# Tuning a minibinder against a Desulfobacterales dUTPase

The target is deoxyuridine 5'-triphosphate nucleotidohydrolase (dUTPase) from Desulfobacterales, and the binder is a helical protein of 72 residues.

Target sequence: MVLNQESIREYIKQTPPLVEGMNDPDTQIQPNGVDMTLDKIFSFKGTGQIDFSNQKRVLPQKNVLEFDSNGCLNLKPGAYAVTFKEIVNLPDHLMALGRPRSSLIRMGASIITAVWDAGYSGRSEALLTVQHSEGVCIFENARLLQLVFFQLTGKTEGYNGIYQGENLS

Starting binder: GETPLDAAKRALRHAEARGVTLLSSAKYLLNYHFFRYMERNGLEPESVEEEYDEQMQYVVDEFRRRQAAKAQ

Folding the sequences together gives this model.
Amino acid sequence: MVLNQESIREYIKQTPPLVEGMNDPDTQIQPNGVDMTLDKIFSFKGTGQIDFSNQKRVLPQKNVLEFDSNGCLNLKPGAYAVTFKEIVNLPDHLMALGRPRSSLIRMGASIITAVWDAGYSGRSEALLTVQHSEGVCIFENARLLQLVFFQLTGKTEGYNGIYQGENLS
Amino acid sequence: GETPLDAAKRALRHAEARGVTLLSSAKYLLNYHFFRYMERNGLEPESVEEEYDEQMQYVVDEFRRRQAAKAQ
């Protein structure tokens, strides 16, 4: 079952709230999801490694990009990491998936996410891809991603990792 | 100063206040309170992974102990 706006608002009233730190909940709470807003954008440096057990896992370095004096980042085509301002607190019977806002797709960019596992609590990261050769301009606090929340068929052990980027890896 | 154990204690108190009976719910509350602990102290996940694992084990053990005591 996918949570509608009424259910999302009910979960936000709980402690821990489903989503916290929204600048404008009336705009960000959508009919069947929550819009997440930009915190930071990073460029990648170095190569990474990935294996079955994570014993050989090495993440590339990330360098934070600074907004200009107009509050904008002019991004050339490439791969970037992004973080979102909102904190997500998923109880043991809810998971989430994310999709880019259609506006971002319509300008030749996208967000690619992992799954938000039940029991997750943290600030989320995603991959931002800029595919349009002329780039895109992204402002501070831009709404980039919509989370959709799903009820599990039953409660589960839930998320045990401390790693904030686990939804993205 | 605030310690990782303080986050675990907050999670257990929160679980008790809500009448939590499922281990999965107690683990969720640790995830919430440990994340808040990291935020307040400017800590990155990589720097506190062992402390998180220790506090998760503590919460699991203590929650089970309290549940067993209530069943008697």

The site combines target strand residues, including N89, L90, G119 and S121, with the surrounding loops. The binder's helix 2 supplies most of the contacts, helix 1 reaches target T15 and P16, and helix 3 meets the loop around target I162.

Nothing here was made or tested in a laboratory, so all structures and binding effects are predictions. Each round mutates the best binder so far, called the template. Mutations always refer to binder residues.

## Round 1: N31T

Carrying N31T, the binder is predicted to bind less well than the template. In helix 2, N31 hydrogen-bonds to the target backbone at G119 and Y159. The variant has no reliable docked arrangement, so its contacts are unknown. Threonine is shorter and branched near the backbone, and probably cannot reach where the amide does. N31 stays.

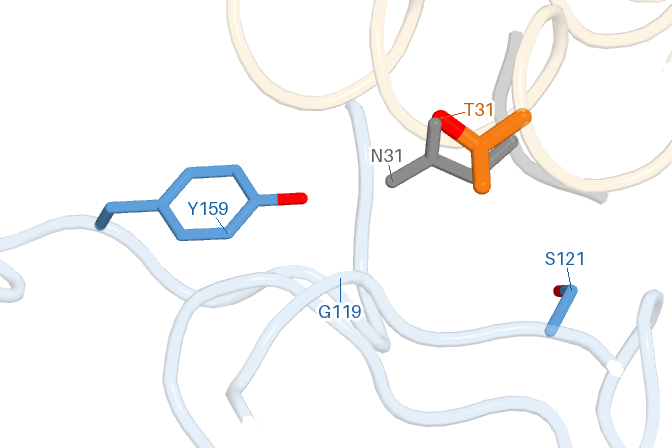
N31T near target G119, S121 and Y159, with the old side chain in gray, the new one in orange and target residues in blue. Throughout, dashed lines are the polar contacts of just the one model drawn; a bond that most other predictions lack is treated as absent in the text.

## Round 2: R36H

Adding R36H should make binding much tighter. In helix 2, R36 forms a salt bridge with target E20, and H36 hydrogen-bonds to the same glutamate. That swap alone does not explain so large a gain, though a compact histidine may give up less freedom on binding than a long, flexible arginine. The variant becomes the template.

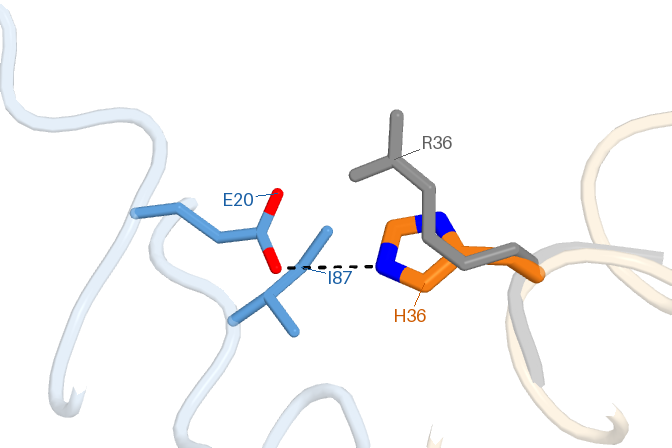
R36H beside target E20 and I87.

## Round 3: S25A + Y32F

For the binder carrying S25A + Y32F, predicted association is strongly disfavored relative to the template. Both sites are in helix 2: S25 hydrogen-bonds to target D92 through its side chain and backbone, while Y32 rests against target P16 and N89.

The variant cannot be placed with confidence. Each mutation removes a hydroxyl, and losing the one that engages D92 is a plausible cause, but the two effects cannot be separated. Neither mutation is kept.

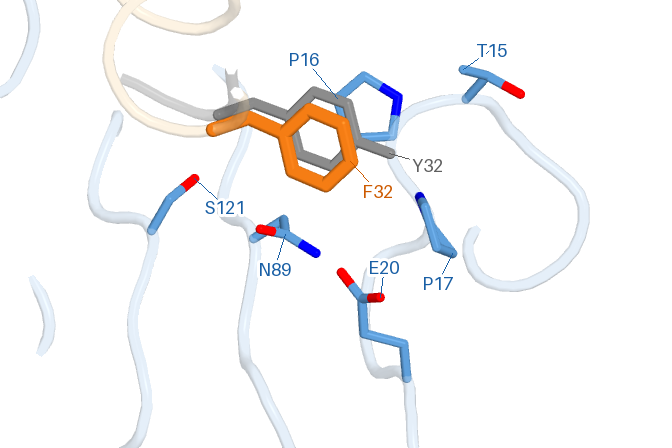
Y32F among target P16, P17, N89 and S121.

## Round 4: Y28M + L29V

The computed binding outlook for Y28M + L29V is strongly negative. In helix 2, Y28 lies across target P16, N89, L90, P91 and G119, and methionine lets go of N89 and L90. The shorter V29 loses leucine's contact with target P16.

Binder H14 also loses its hydrogen bond to the target's T15 backbone and its contact with P16. A general loosening around P16 may be responsible, although neither mutation can be singled out. The template stands.

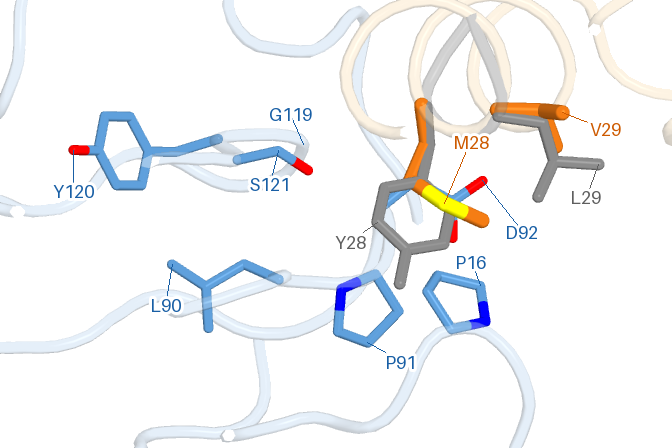
Y28M + L29V near target P16, L90, P91 and G119.

## Round 5: Y28F + L30F

With Y28F + L30F, the binder is predicted to bind better than the template. F28 keeps all of tyrosine's target partners, so the hydroxyl appears dispensable. Position 30, also in helix 2, has no lasting target contact as either residue.

The new contacts appear elsewhere. Binder K27 now touches target G158 and hydrogen-bonds to N160, and binder Y52 hydrogen-bonds to the target's G161 backbone. The binder may have settled a little differently against this loop. Both mutations enter the template.

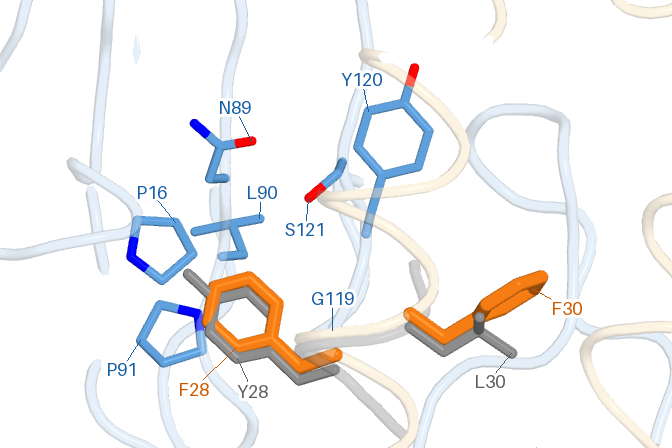
Y28F + L30F with target P16, N89, L90, P91 and G119.

## Round 6: Y32K

Adding Y32K should make binding much weaker. In the template, Y32 sits against target P16 and N89, and its backbone hydrogen-bonds to target S121. The lysine variant finds no dependable binding geometry. Lysine has the same backbone, so the likelier problem is replacing a broad ring beside a proline with a thin, charged chain. Y32 stays.

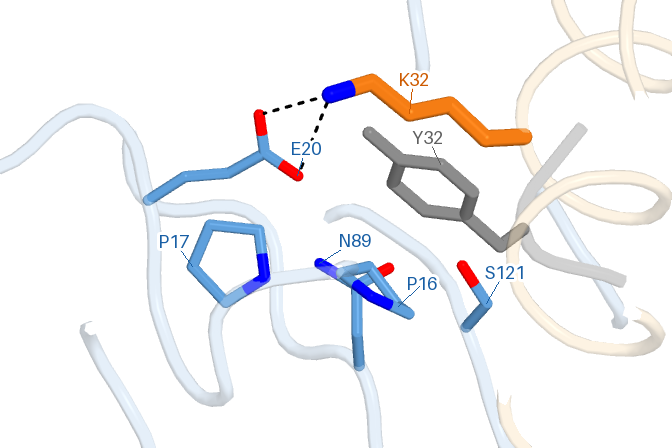
Y32K near target P16, N89 and S121.

## Round 7: L23A + K27R

For the binder carrying L23A + K27R, modelled association is about on par with the template. Early in helix 2, L23 only grazes target E157, and alanine makes no regular contact. R27 trades lysine's contacts with target G158 and N160 for a salt bridge with E157, while binder M56 loses touch with N160. Gains and losses may cancel, and the template is retained.

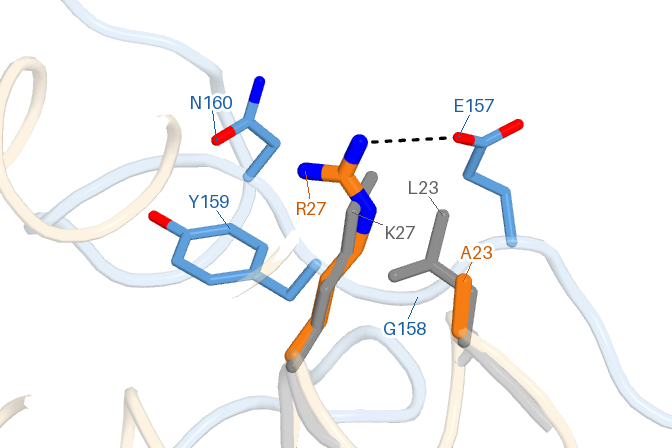
L23A + K27R along target E157, G158, Y159 and N160.

## Round 8: P45S

The predicted binding outlook for P45S is roughly neutral. In helix 3, P45 leans on target I162 and Y163, whereas serine touches only I162. Binder E49 also loses its hydrogen bond and packing with target Y163, and binder K27 leaves target G158. These contacts apparently contribute little. The mutation is not adopted.

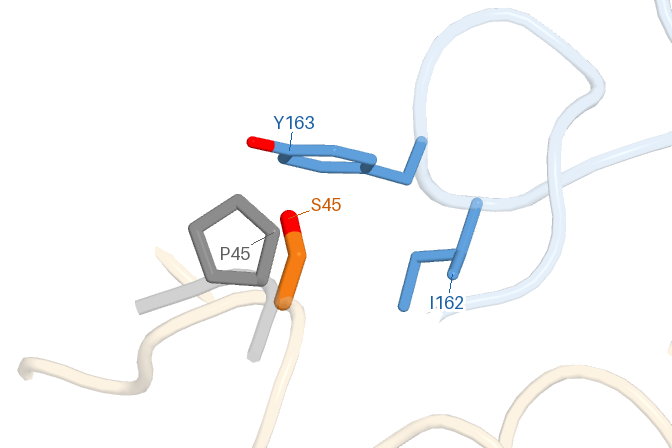
P45S beside target I162 and Y163.

## Round 9: R65A

Carrying R65A, the binder is essentially unchanged in predicted binding. Position 65 lies late in helix 3, where neither arginine nor alanine holds a target contact, which probably explains the indifference. The template keeps R65.

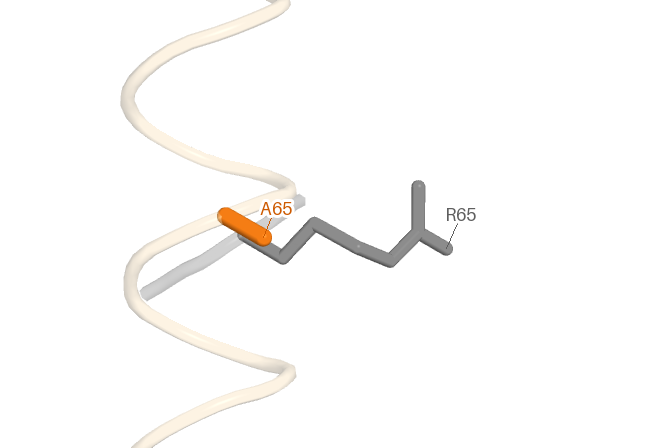
R65A, with no target residue close enough to be drawn.

## Round 10: L23I + Y52D

Adding L23I + Y52D should weaken binding greatly. L23 is marginal to the interface, but Y52 in helix 3 lies against target G161 and I162 and hydrogen-bonds to the G161 backbone.

The variant's position on the target is uncertain. Aspartate removes the ring and brings a negative charge toward a nonpolar side chain, making it the likelier culprit, though L23I may contribute. Both are discarded.

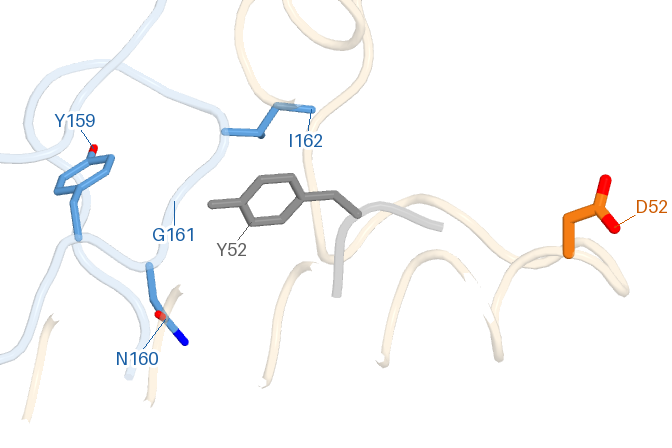
Y52D laid onto the template's pose, near target N160, G161 and I162.

## Round 11: R18Q + Y52E

For the binder carrying R18Q + Y52E, association is predicted to be far less favorable than for the template. The pair replaces both R18 in helix 1, which hydrogen-bonds to the target's T15 backbone, and the ring beside target G161 and I162.

No trustworthy complex emerges. Together with round 10, this suggests that acids suit position 52 poorly, although each comes with a second mutation. The template is unchanged.

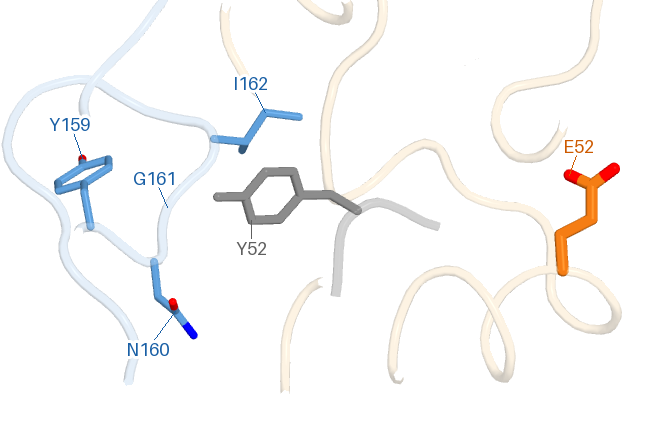
Y52E laid onto the template's pose, near target N160, G161 and I162.

## Round 12: S24Y + F35Y

The modelled binding outlook for S24Y + F35Y is strongly negative. In helix 2, S24 fits against target D92 and E157, hydrogen-bonding to D92 and the T156 backbone. Further along, F35 covers target I87, S121, G122 and R123.

The variant does not dock convincingly. Tyrosine may be too bulky for the serine's niche, or the added hydroxyl at 35 may crowd a close fit. Neither is carried forward.

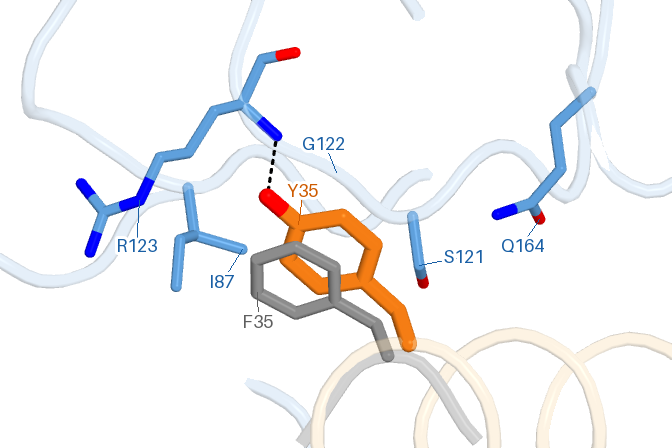
F35Y against target I87, S121, G122 and R123.

## Round 13: F34W + P45A

Carrying F34W + P45A, the binder is expected to bind about as well as the template. F34 in helix 2 touches target I162, and P45 touches I162 and Y163, but neither replacement maintains a target contact. Binder M38 also leaves I162, and binder K27 loses target G158 and N160. As in round 8, this edge of the interface seems tolerant. The template remains.

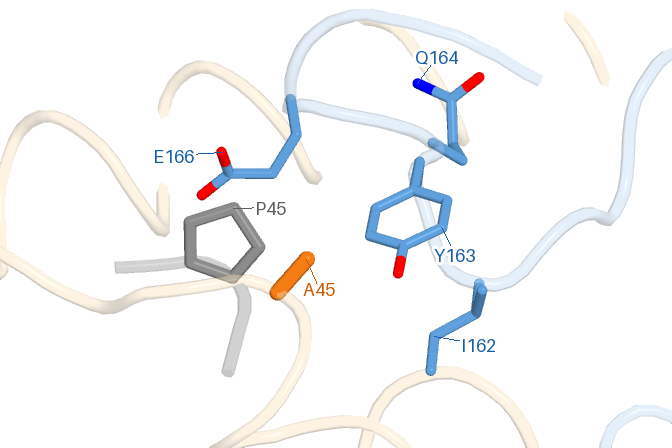
P45A near target I162, Y163 and Q164.

## Round 14: R18F + F35L

Adding R18F + F35L should make binding far weaker. Phenylalanine at 18 cannot supply a side-chain hydrogen bond to the target's T15 backbone, and leucine at 35 offers no flat ring to the surface around target G122. The variant lacks a credible bound structure, and either loss could be responsible. Both mutations are dropped.

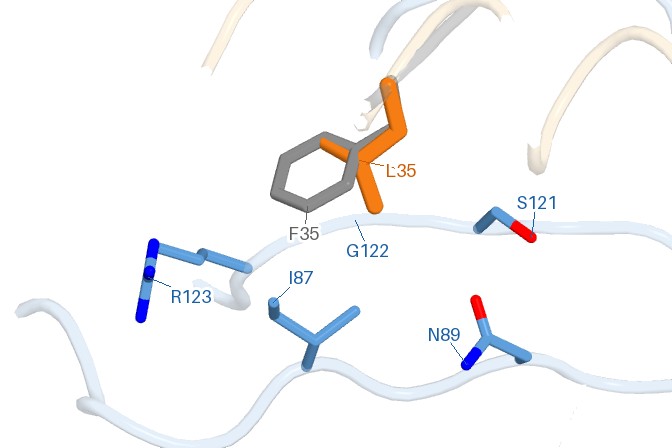
F35L laid onto the template's pose, near target I87, S121, G122 and R123.

## Round 15: F28W + Y52V

For the binder carrying F28W + Y52V, computed association is disfavored relative to the template. Despite its size, W28 retains target P16, P91 and G119 but loses N89 and L90. V52 gives up tyrosine's contacts with target G161 and I162.

Binder S24 also loses target T156 and E157, and binder K27 loses G158. The larger ring may shift helix 2, or valine may be too short to reach its loop. The template holds.

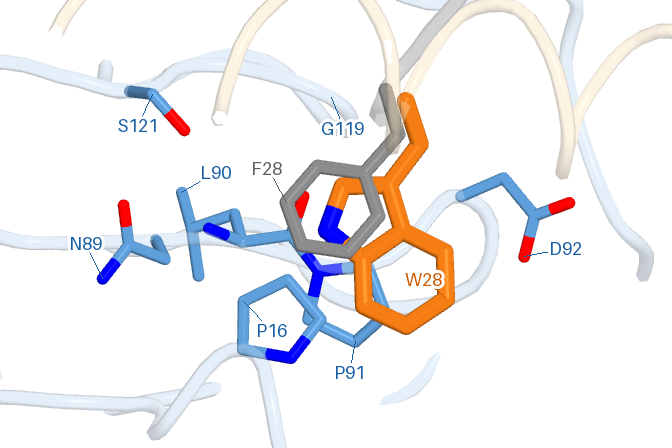
F28W near target P16, N89, L90, P91 and G119.

## Round 16: F28A + Y52W

The predicted binding outlook for F28A + Y52W is positive. A28 only brushes target L90, D92, G119 and S121, while W52 lightly touches target N160 in place of tyrosine's contacts. Binder H14 loses target P16, K27 loses G158, and N31 loses its hydrogen bond to Y159.

These thinner contacts do not explain the gain, and neither mutation can be credited alone. The result does indicate that a ring at 28 is not essential, at least alongside W52. Both mutations are kept.

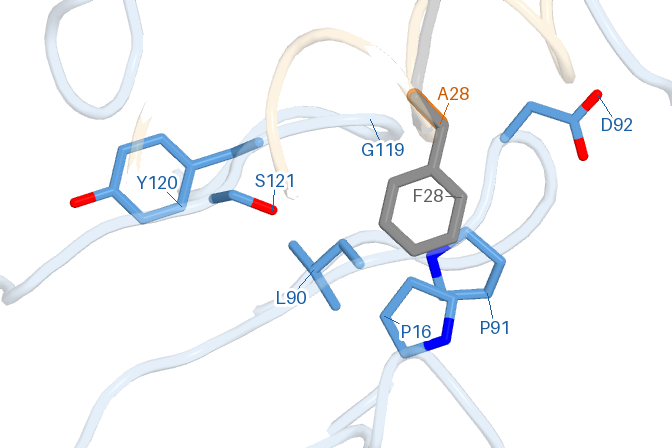
F28A near target L90, D92, G119 and S121.

## The resulting design

The best design is the round 16 variant, which differs from the start by Y28A + L30F + R36H + Y52W. It has a confidently modelled interface and is predicted to bind far better than the starting binder.

Final binder: GETPLDAAKRALRHAEARGVTLLSSAKALFNYHFFHYMERNGLEPESVEEEWDEQMQYVVDEFRRRQAAKAQ

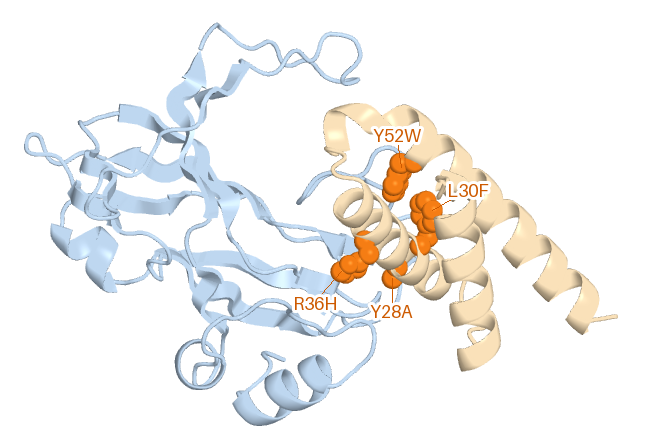
The final complex, with the target in pale blue, the binder in pale orange and the side chains that differ from the start as orange spheres.

## What this target wants from a binder

The predictions favor an interface carried by helix 2. The clearest preferences come from single mutations in the binder: histidine over arginine at 36, facing target E20; asparagine over threonine at 31, reaching the G119 backbone; and tyrosine over lysine at 32, against P16 and N89.

Paired mutations suggest, less firmly, keeping small hydroxyl side chains at 24 and 25 for target D92, leucine at 29 for P16, phenylalanine at 35 over I87 and S121 to R123, and arginine at 18 for the T15 backbone. Binder H14, L22 and E39 contact target T15, K155 and R123, respectively, but are never varied.

At binder position 52, the predictions favor a large aromatic, and variants with an acid or valine there fare worse. At 28, phenylalanine and alanine appear in improved designs and methionine and tryptophan in poorer ones, always with a second mutation. Positions 27, 34, 45 and 65 accept the changes tried with little predicted effect. The main things to avoid are disturbing the polar anchors of helix 2 and replacing its rings at 32 and 35.